# Mutational analysis of a minibinder against a DUF86 domain-containing protein

The target is a DUF86 domain-containing protein from the Patescibacteria group.

Target sequence: MKQKIDLPYFLHIRDAIRAIELFTKGKTLHHFRTDDYFQSAVLRKLEIIGEAVTHISKKLKVKAVDVPWRSIVGARNRLIHEYFSIDEKKTWGMVKKDIPVLKKQIESFLQPFEQKE

Starting binder sequence: MSEVQINAELTKNIKDRLKRQIAAVKAAGKSKANKKRLKKLKKGYREAKKDYKELVAAEKKQAQ

The two are predicted to dock like this:
């Protein structure tokens, strides 16, 4: 019988969010538009977040209605399918506005499993 | 933790978080947006309560 465990995907999302925060500290939209290595690193982490969300069970998603699951997957799908025409301003807006909200939601899910130092 | 215990803990977390959010939206007052949000939150809360009850029962059966 296969395990139906969502927890590893939450950990993947958490790690990707932490990486985005580290990469983007002190950075601006101008940096995002003009530094290809930086842009690619951020985009990869956003793709990882959306990928992990696709693996989270429907049973969990129908319960956790306060998370915009469809919007997260949709944003990831647009990034993959529109690689020649990425809307840099909209994408940076996700990093600055949506990622902090998602961080709080993911940390809330993970709180019972966190070990305190 | 077993798979059932992990799922129960995640579901309990969702249930408790939605309960707090429902209380907060009620306290924020009535508006068209708040009524729509309450309906969505209550639906998720009912699902989480149902699933948590089932997971707790499964934990007890697993311990036998």

All structures and outcomes described here are computed predictions, not measurements.

## 1. Glutamate 3 to tyrosine

The starting design serves as the first template. Its Glu3, in helix 1, rests against target Ile5. The predicted interaction is essentially undisturbed by mutation to tyrosine, and the template is kept.

Tyr3 retains target Ile5, reaches Gln3 and hydrogen bonds to the Lys4 backbone. These added contacts with a target loop bring no evident benefit.

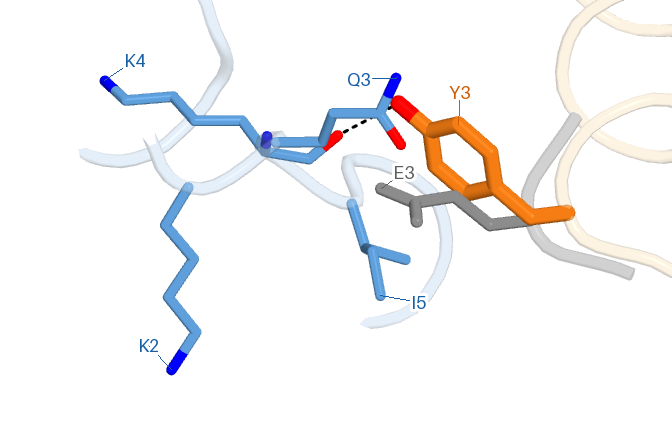
Glutamate 3 (gray) to tyrosine (orange), with target Lys2, Gln3, Lys4 and Ile5 (blue). Dashes in these pictures mark polar contacts in a single prediction; some don't hold up in repeat predictions, and the text doesn't count them.

## 2. Isoleucine 6 to asparagine, glutamine 21 to tyrosine, glutamate 47 to leucine

In binder helix 1, Ile6 contacts target Leu7 and Phe113, and Gln21 hydrogen bonds to target Asp66. Glu47, in helix 2, grazes target Lys63. Computationally, the triple mutant binds far less favorably than the template and is discarded.

No reliable binding mode emerges. Placing polar Asn6 against two hydrophobic target residues is a plausible cause, although the three effects cannot be separated.

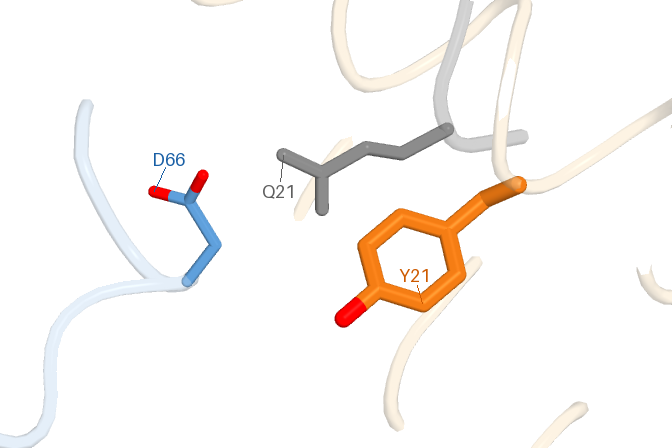
Glutamine 21 to tyrosine, overlaid on the template's pose, with target Asp66.

## 3. Lysine 40 to tyrosine

Binder Lys40, in helix 2, lies against target Val65 and hydrogen bonds to its backbone. In the tyrosine mutant, the binder's predicted hold on the target is weaker, so lysine stays.

The mutant's placement is uncertain. A rigid ring may be unable to follow this target loop as the flexible lysine does.

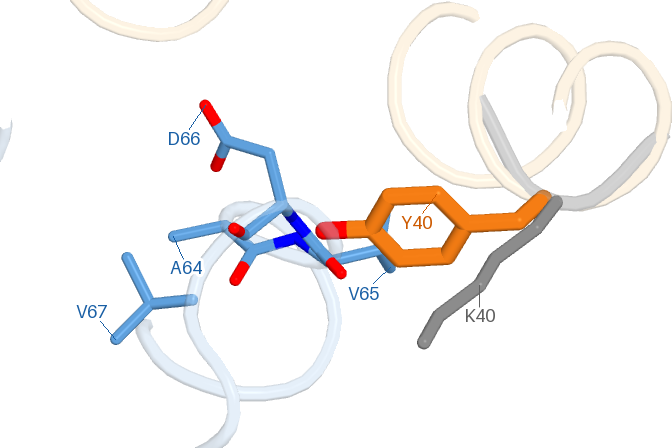
Lysine 40 to tyrosine, overlaid on the template's pose, with target Ala64, Val65, Asp66 and Val67.

## 4. Threonine 11 to tyrosine

Binder Thr11, in helix 1, hydrogen bonds to target Lys63. With tyrosine installed, the design is expected to be a far inferior binder, and the template stands.

The complex cannot be modelled with confidence. Tyrosine also carries a hydroxyl, but much farther from the backbone, and its ring probably crowds the target helix.

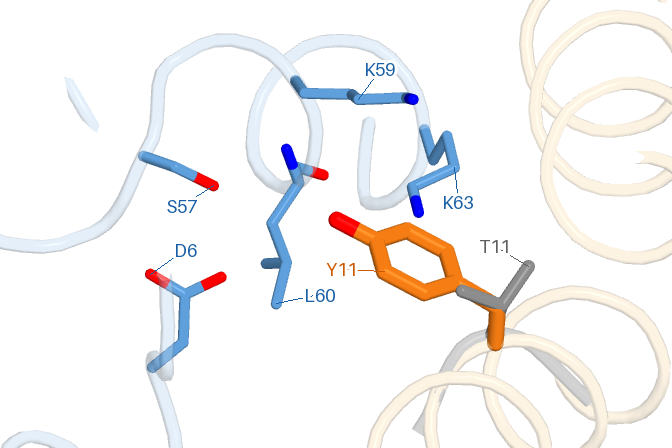
Threonine 11 to tyrosine, overlaid on the template's pose, with target Asp6, Lys59, Leu60 and Lys63.

## 5. Asparagine 7 to glutamate

Binder Asn7, in helix 1, makes only marginal contact with target Lys4. Mutation to glutamate is predicted to improve binding, and this mutant becomes the template.

Glu7 only brushes target Gln3 and Lys59. Elsewhere, binder Leu10 and Leu18 gain contacts with target Leu60 and Val65, respectively, and binder Arg17 hydrogen bonds to target Ser108. A negative charge may suit the nearby target lysines, though the direct contacts of Glu7 do not explain the gain.

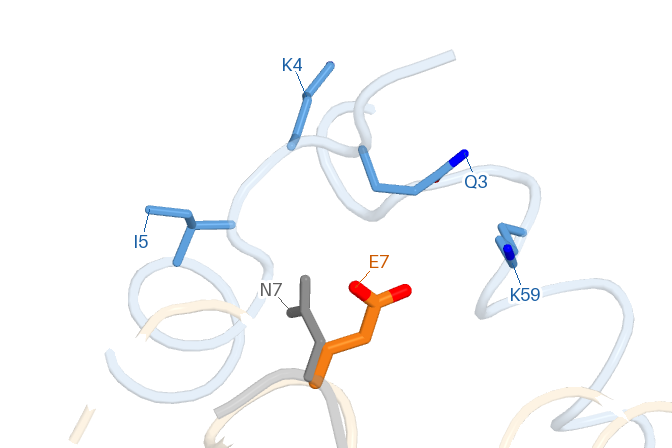
Asparagine 7 to glutamate, with target Gln3, Lys4, Ile5 and Lys59.

## 6. Arginine 17 to tyrosine

Binder Arg17, in helix 1, engages three target residues: Asp66 by a salt bridge, Ser108 by a hydrogen bond and Phe109 by packing. Due to the mutation to tyrosine, the modelled interaction is reinforced, and Tyr17 joins the template.

Tyr17 lies against target Gln105, Ser108 and Phe109 and hydrogen bonds to Asp66 and Gln105. Binder Arg37 now forms a salt bridge with target Asp66, while binder Leu18 loses its contacts. The ring probably covers the target helix better while preserving a polar link to the aspartate.

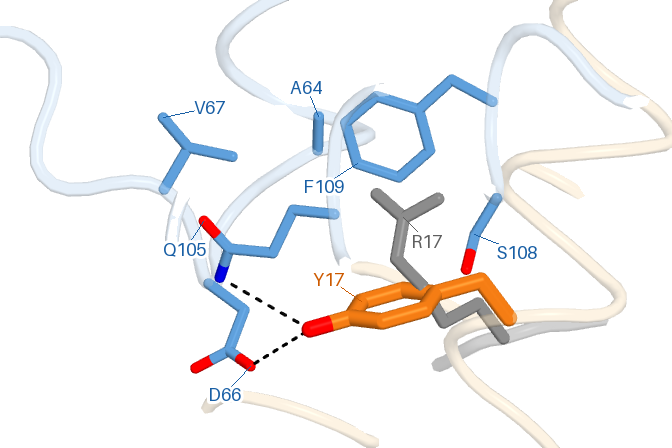
Arginine 17 to tyrosine, with target Asp66, Gln105, Ser108 and Phe109.

## 7. Alanine 48 to tryptophan

Binder Ala48, in helix 2, sits against target Lys63. Computationally, the tryptophan mutant binds much less favorably than the template and is not retained.

No dependable pose is found. Target Lys63 is also flanked by binder Thr11, Ile14 and Asp51, which probably leaves room for a methyl group but not an indole.

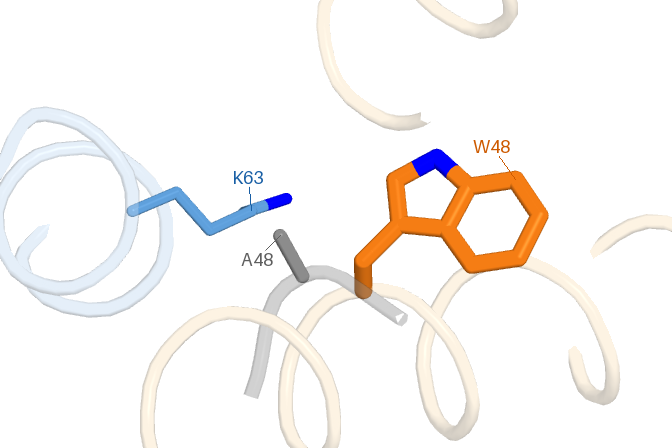
Alanine 48 to tryptophan, with target Lys63.

## 8. Tyrosine 17 to arginine, lysine 40 to glutamate, glycine 44 to glutamine

Binder Tyr17 contacts target Asp66, Gln105, Ser108 and Phe109. In binder helix 2, Lys40 leans on target Val65, and Gly44 skims target Val62, Lys63 and Val65. In the triple mutant, the predicted hold on the target is far weaker, and the template is unchanged.

The new contacts cannot be assigned. Arg17 reverses a favorable mutation, Glu40 may repel target Asp66, and Gln44 may lack space, but their shares of the loss are unknown.

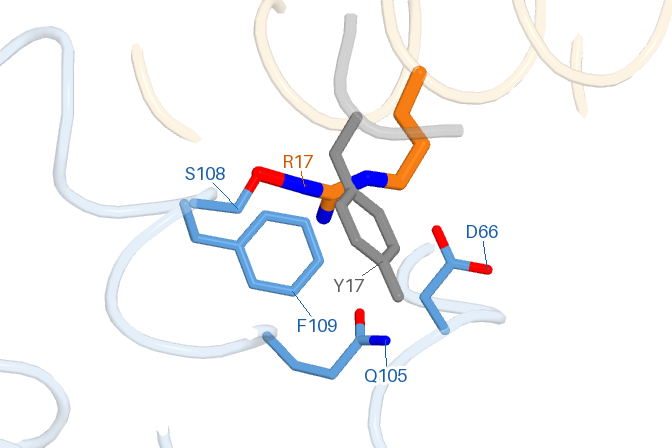
Tyrosine 17 to arginine, with target Asp66, Gln105, Ser108 and Phe109.

## 9. Isoleucine 14 to asparagine

Binder Ile14, in helix 1, nestles among target Leu60, Lys63, Ala64 and Phe109. With asparagine installed, the design is predicted to be a much poorer binder, so isoleucine is kept.

The mutant has no well-defined position on the target. Asparagine probably underfills this largely nonpolar pocket and buries an amide without suitable partners.

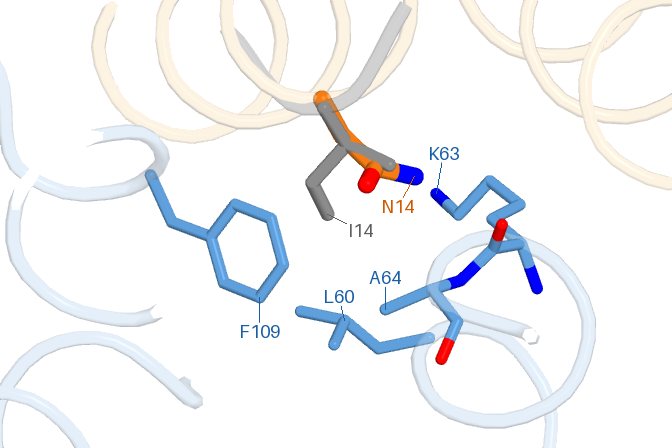
Isoleucine 14 to asparagine, overlaid on the template's pose, with target Leu60, Lys63, Ala64 and Phe109.

## 10. Tyrosine 17 to threonine

Binder Tyr17 links target Asp66 with the target helix bearing Gln105, Ser108 and Phe109. Mutation to threonine is expected to impair binding severely, and tyrosine remains.

Thr17 hydrogen bonds to target Ser108 and touches Phe109, but reaches neither Asp66 nor Gln105. The hydrogen bond between binder Thr11 and target Lys63 also disappears. Threonine appears too short to span a gap that both arginine and tyrosine cross.

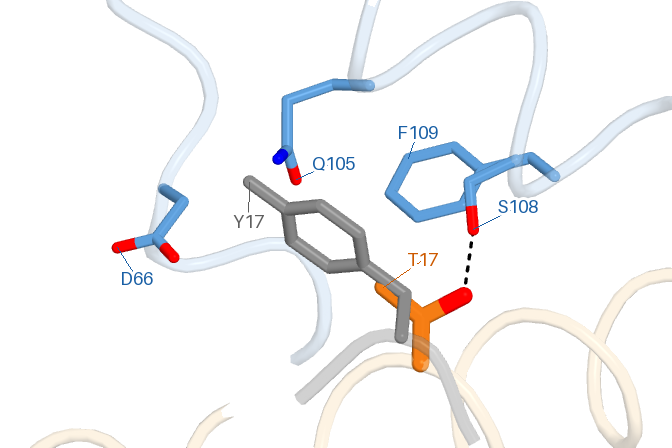
Tyrosine 17 to threonine, with target Asp66, Gln105, Ser108 and Phe109.

## 11. Glutamine 5 to asparagine, lysine 40 to alanine, leucine 41 to tyrosine

Binder Gln5, in helix 1, has no persistent target contact, whereas Lys40 and Leu41, in helix 2, meet target Val65 and Asp66, respectively. Due to the three mutations, the predicted interaction is undermined, and none is carried forward.

Tyr41 contacts both target residues and hydrogen bonds to Asp66, but Ala40 scarcely reaches Val65, and Asn5 stays unengaged. Binder Arg37 loses its salt bridge and Thr11 its hydrogen bond. These losses may outweigh the gains, although no single mutation can be blamed.

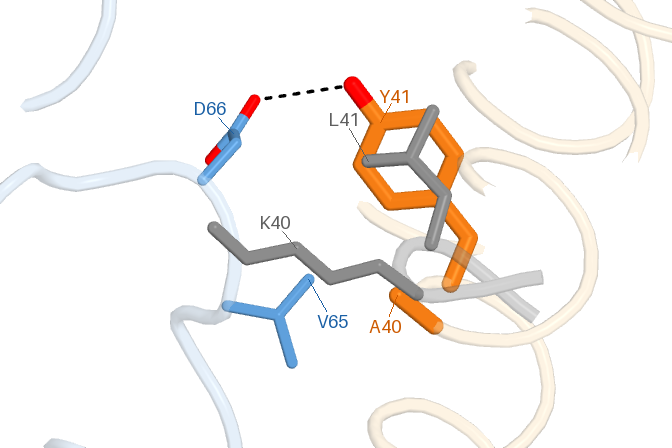
Leucine 41 to tyrosine and lysine 40 to alanine, with target Val65 and Asp66.

## 12. Glutamate 3 to aspartate, glutamate 9 to leucine, lysine 19 to glutamine

In binder helix 1, Glu3 touches target Gln3 and Ile5, Glu9 lies against target Phe113, and Lys19 has no lasting partner on the target. Computationally, the triple mutant binds more favorably than the template and replaces it.

Leu9 covers target Pro112 as well as Phe113, Asp3 keeps only target Ile5, and Gln19 remains free of the interface. Exchanging a charge for a hydrocarbon beside two nonpolar rings is the likeliest benefit, but Leu9 is not tested alone.

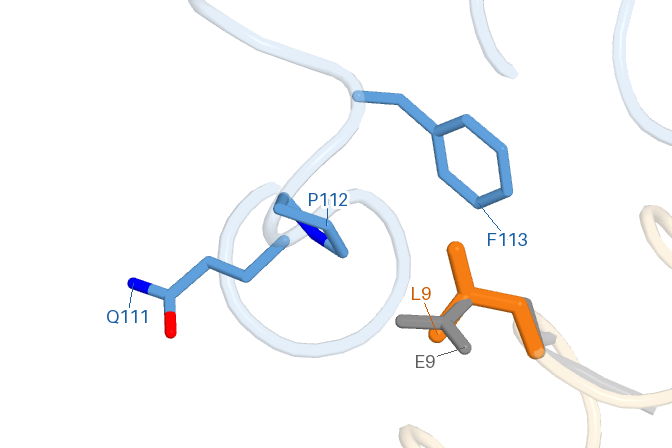
Glutamate 9 to leucine, with target Gln111, Pro112 and Phe113.

## 13. Aspartate 3 to proline, leucine 10 to arginine, arginine 37 to glutamate

In binder helix 1, Asp3 touches target Ile5, and Leu10 fits against target Phe10, Leu60 and Phe109. Arg37, in helix 2, pairs with target Asp66. In the triple mutant, the modelled hold on the target is much weaker, and the template is retained.

No trustworthy arrangement is obtained. Any of the three could contribute: Arg10 would bury a charge, Glu37 would face a like charge, and Pro3 could alter the start of the helix.

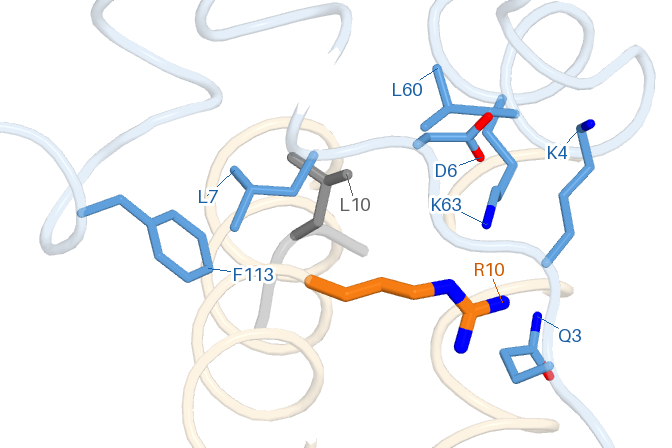
Leucine 10 to arginine, overlaid on the template's pose, with target Asp6, Leu7, Leu60, Lys63 and Phe113.

## 14. Glutamate 47 to phenylalanine

Binder Glu47, in helix 2, lies just within reach of target Lys63. With phenylalanine installed, the design is predicted to be a roughly equivalent binder, and the mutation is not adopted.

Phe47 rests on target Val62, and binder Asp51 gains a salt bridge with target Lys59. The position seems peripheral enough to accept a ring without profiting from it.

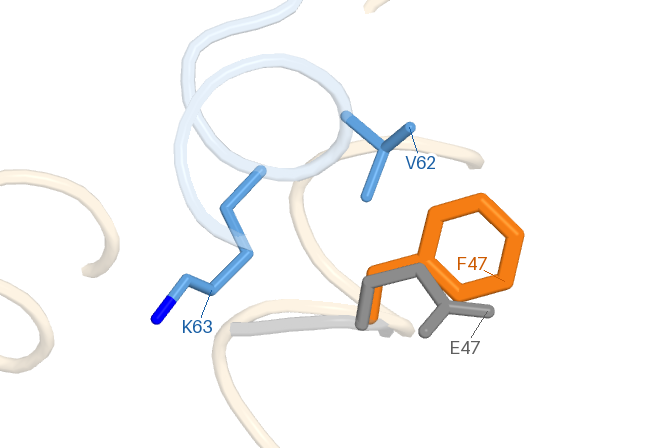
Glutamate 47 to phenylalanine, with target Val62 and Lys63.

## 15. Leucine 55 to phenylalanine

Binder Leu55, in helix 2, makes glancing contact with target Gln3. Mutation to phenylalanine is predicted to impair binding greatly, so leucine stays.

Phe55 grazes target Lys63, and a salt bridge that binder Glu7 makes with that lysine in the template is lost. The ring may disturb this pairing, though such modest contact changes do not fully explain the large effect.

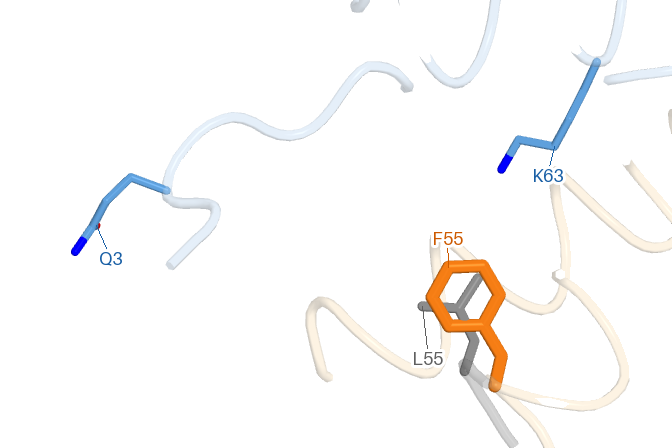
Leucine 55 to phenylalanine, with target Gln3 and Lys63.

## 16. Glycine 44 to glutamine

Binder Gly44, in helix 2, lightly touches target Val62, Lys63 and Val65. Due to the mutation to glutamine, the computed interaction is severely undermined, and glycine is kept.

The binder can no longer be placed reliably. The absence of a side chain probably lets helix 2 approach the target closely. This mutation could also account for much of the loss in mutant 8.

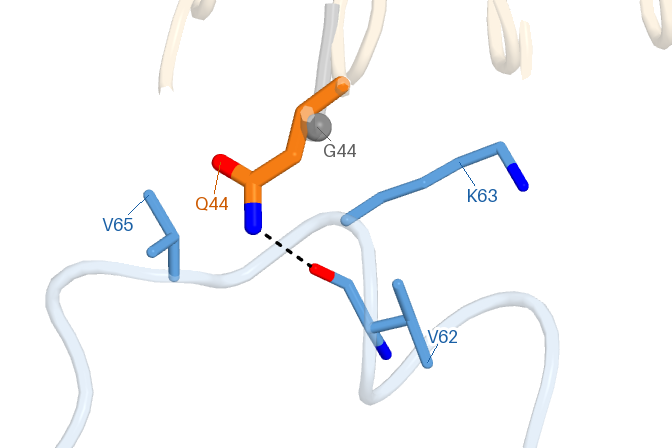
Glycine 44 to glutamine, with target Val62, Lys63 and Val65.

## Final design and preferences of the target

The best design in the series is mutant 12, which is predicted to bind far better than the start. It differs from the starting binder in carrying Asp3, Glu7, Leu9, Tyr17 and Gln19.

Final binder sequence: MSDVQIEALLTKNIKDYLQRQIAAVKAAGKSKANKKRLKKLKKGYREAKKDYKELVAAEKKQAQ

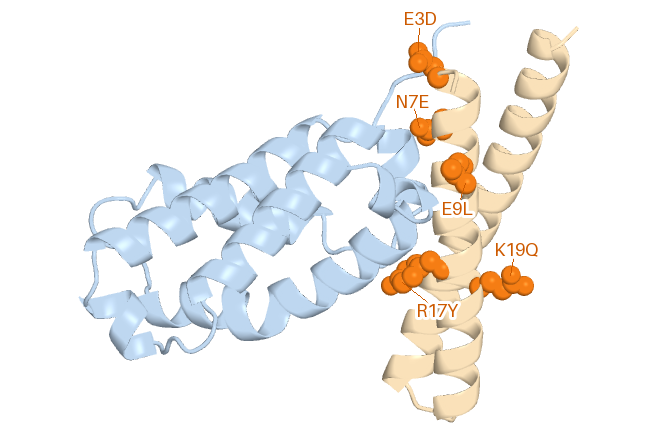
The final complex, with the target in pale blue, the binder in pale orange and side chains that differ from the start as orange spheres.

The predictions favor a hydrophobic face on binder helix 1, where Ile6, Leu9, Leu10 and Ile14 cover target Leu7, Phe10, Leu60, Phe109, Pro112 and Phe113. The evidence is most direct for Ile14, since the others change only in combination. At binder position 17, they favor tyrosine, which combines ring packing with enough reach to hydrogen bond to target Asp66 and Gln105.

Around this core, the preferred design offers complementary polar groups: Glu7, Thr11 and Asp51 for target Lys63, and Arg37 for target Asp66, with flexible Lys40 along target Val65. Aromatic rings at binder positions 3 and 47 add contacts without predicted benefit. The changes to avoid, by these predictions, are polar residues in the hydrophobic face, a short side chain at binder position 17, a ring at 40 or 55, and added bulk at Thr11, Gly44 or Ala48, where the binder closes around target Lys63.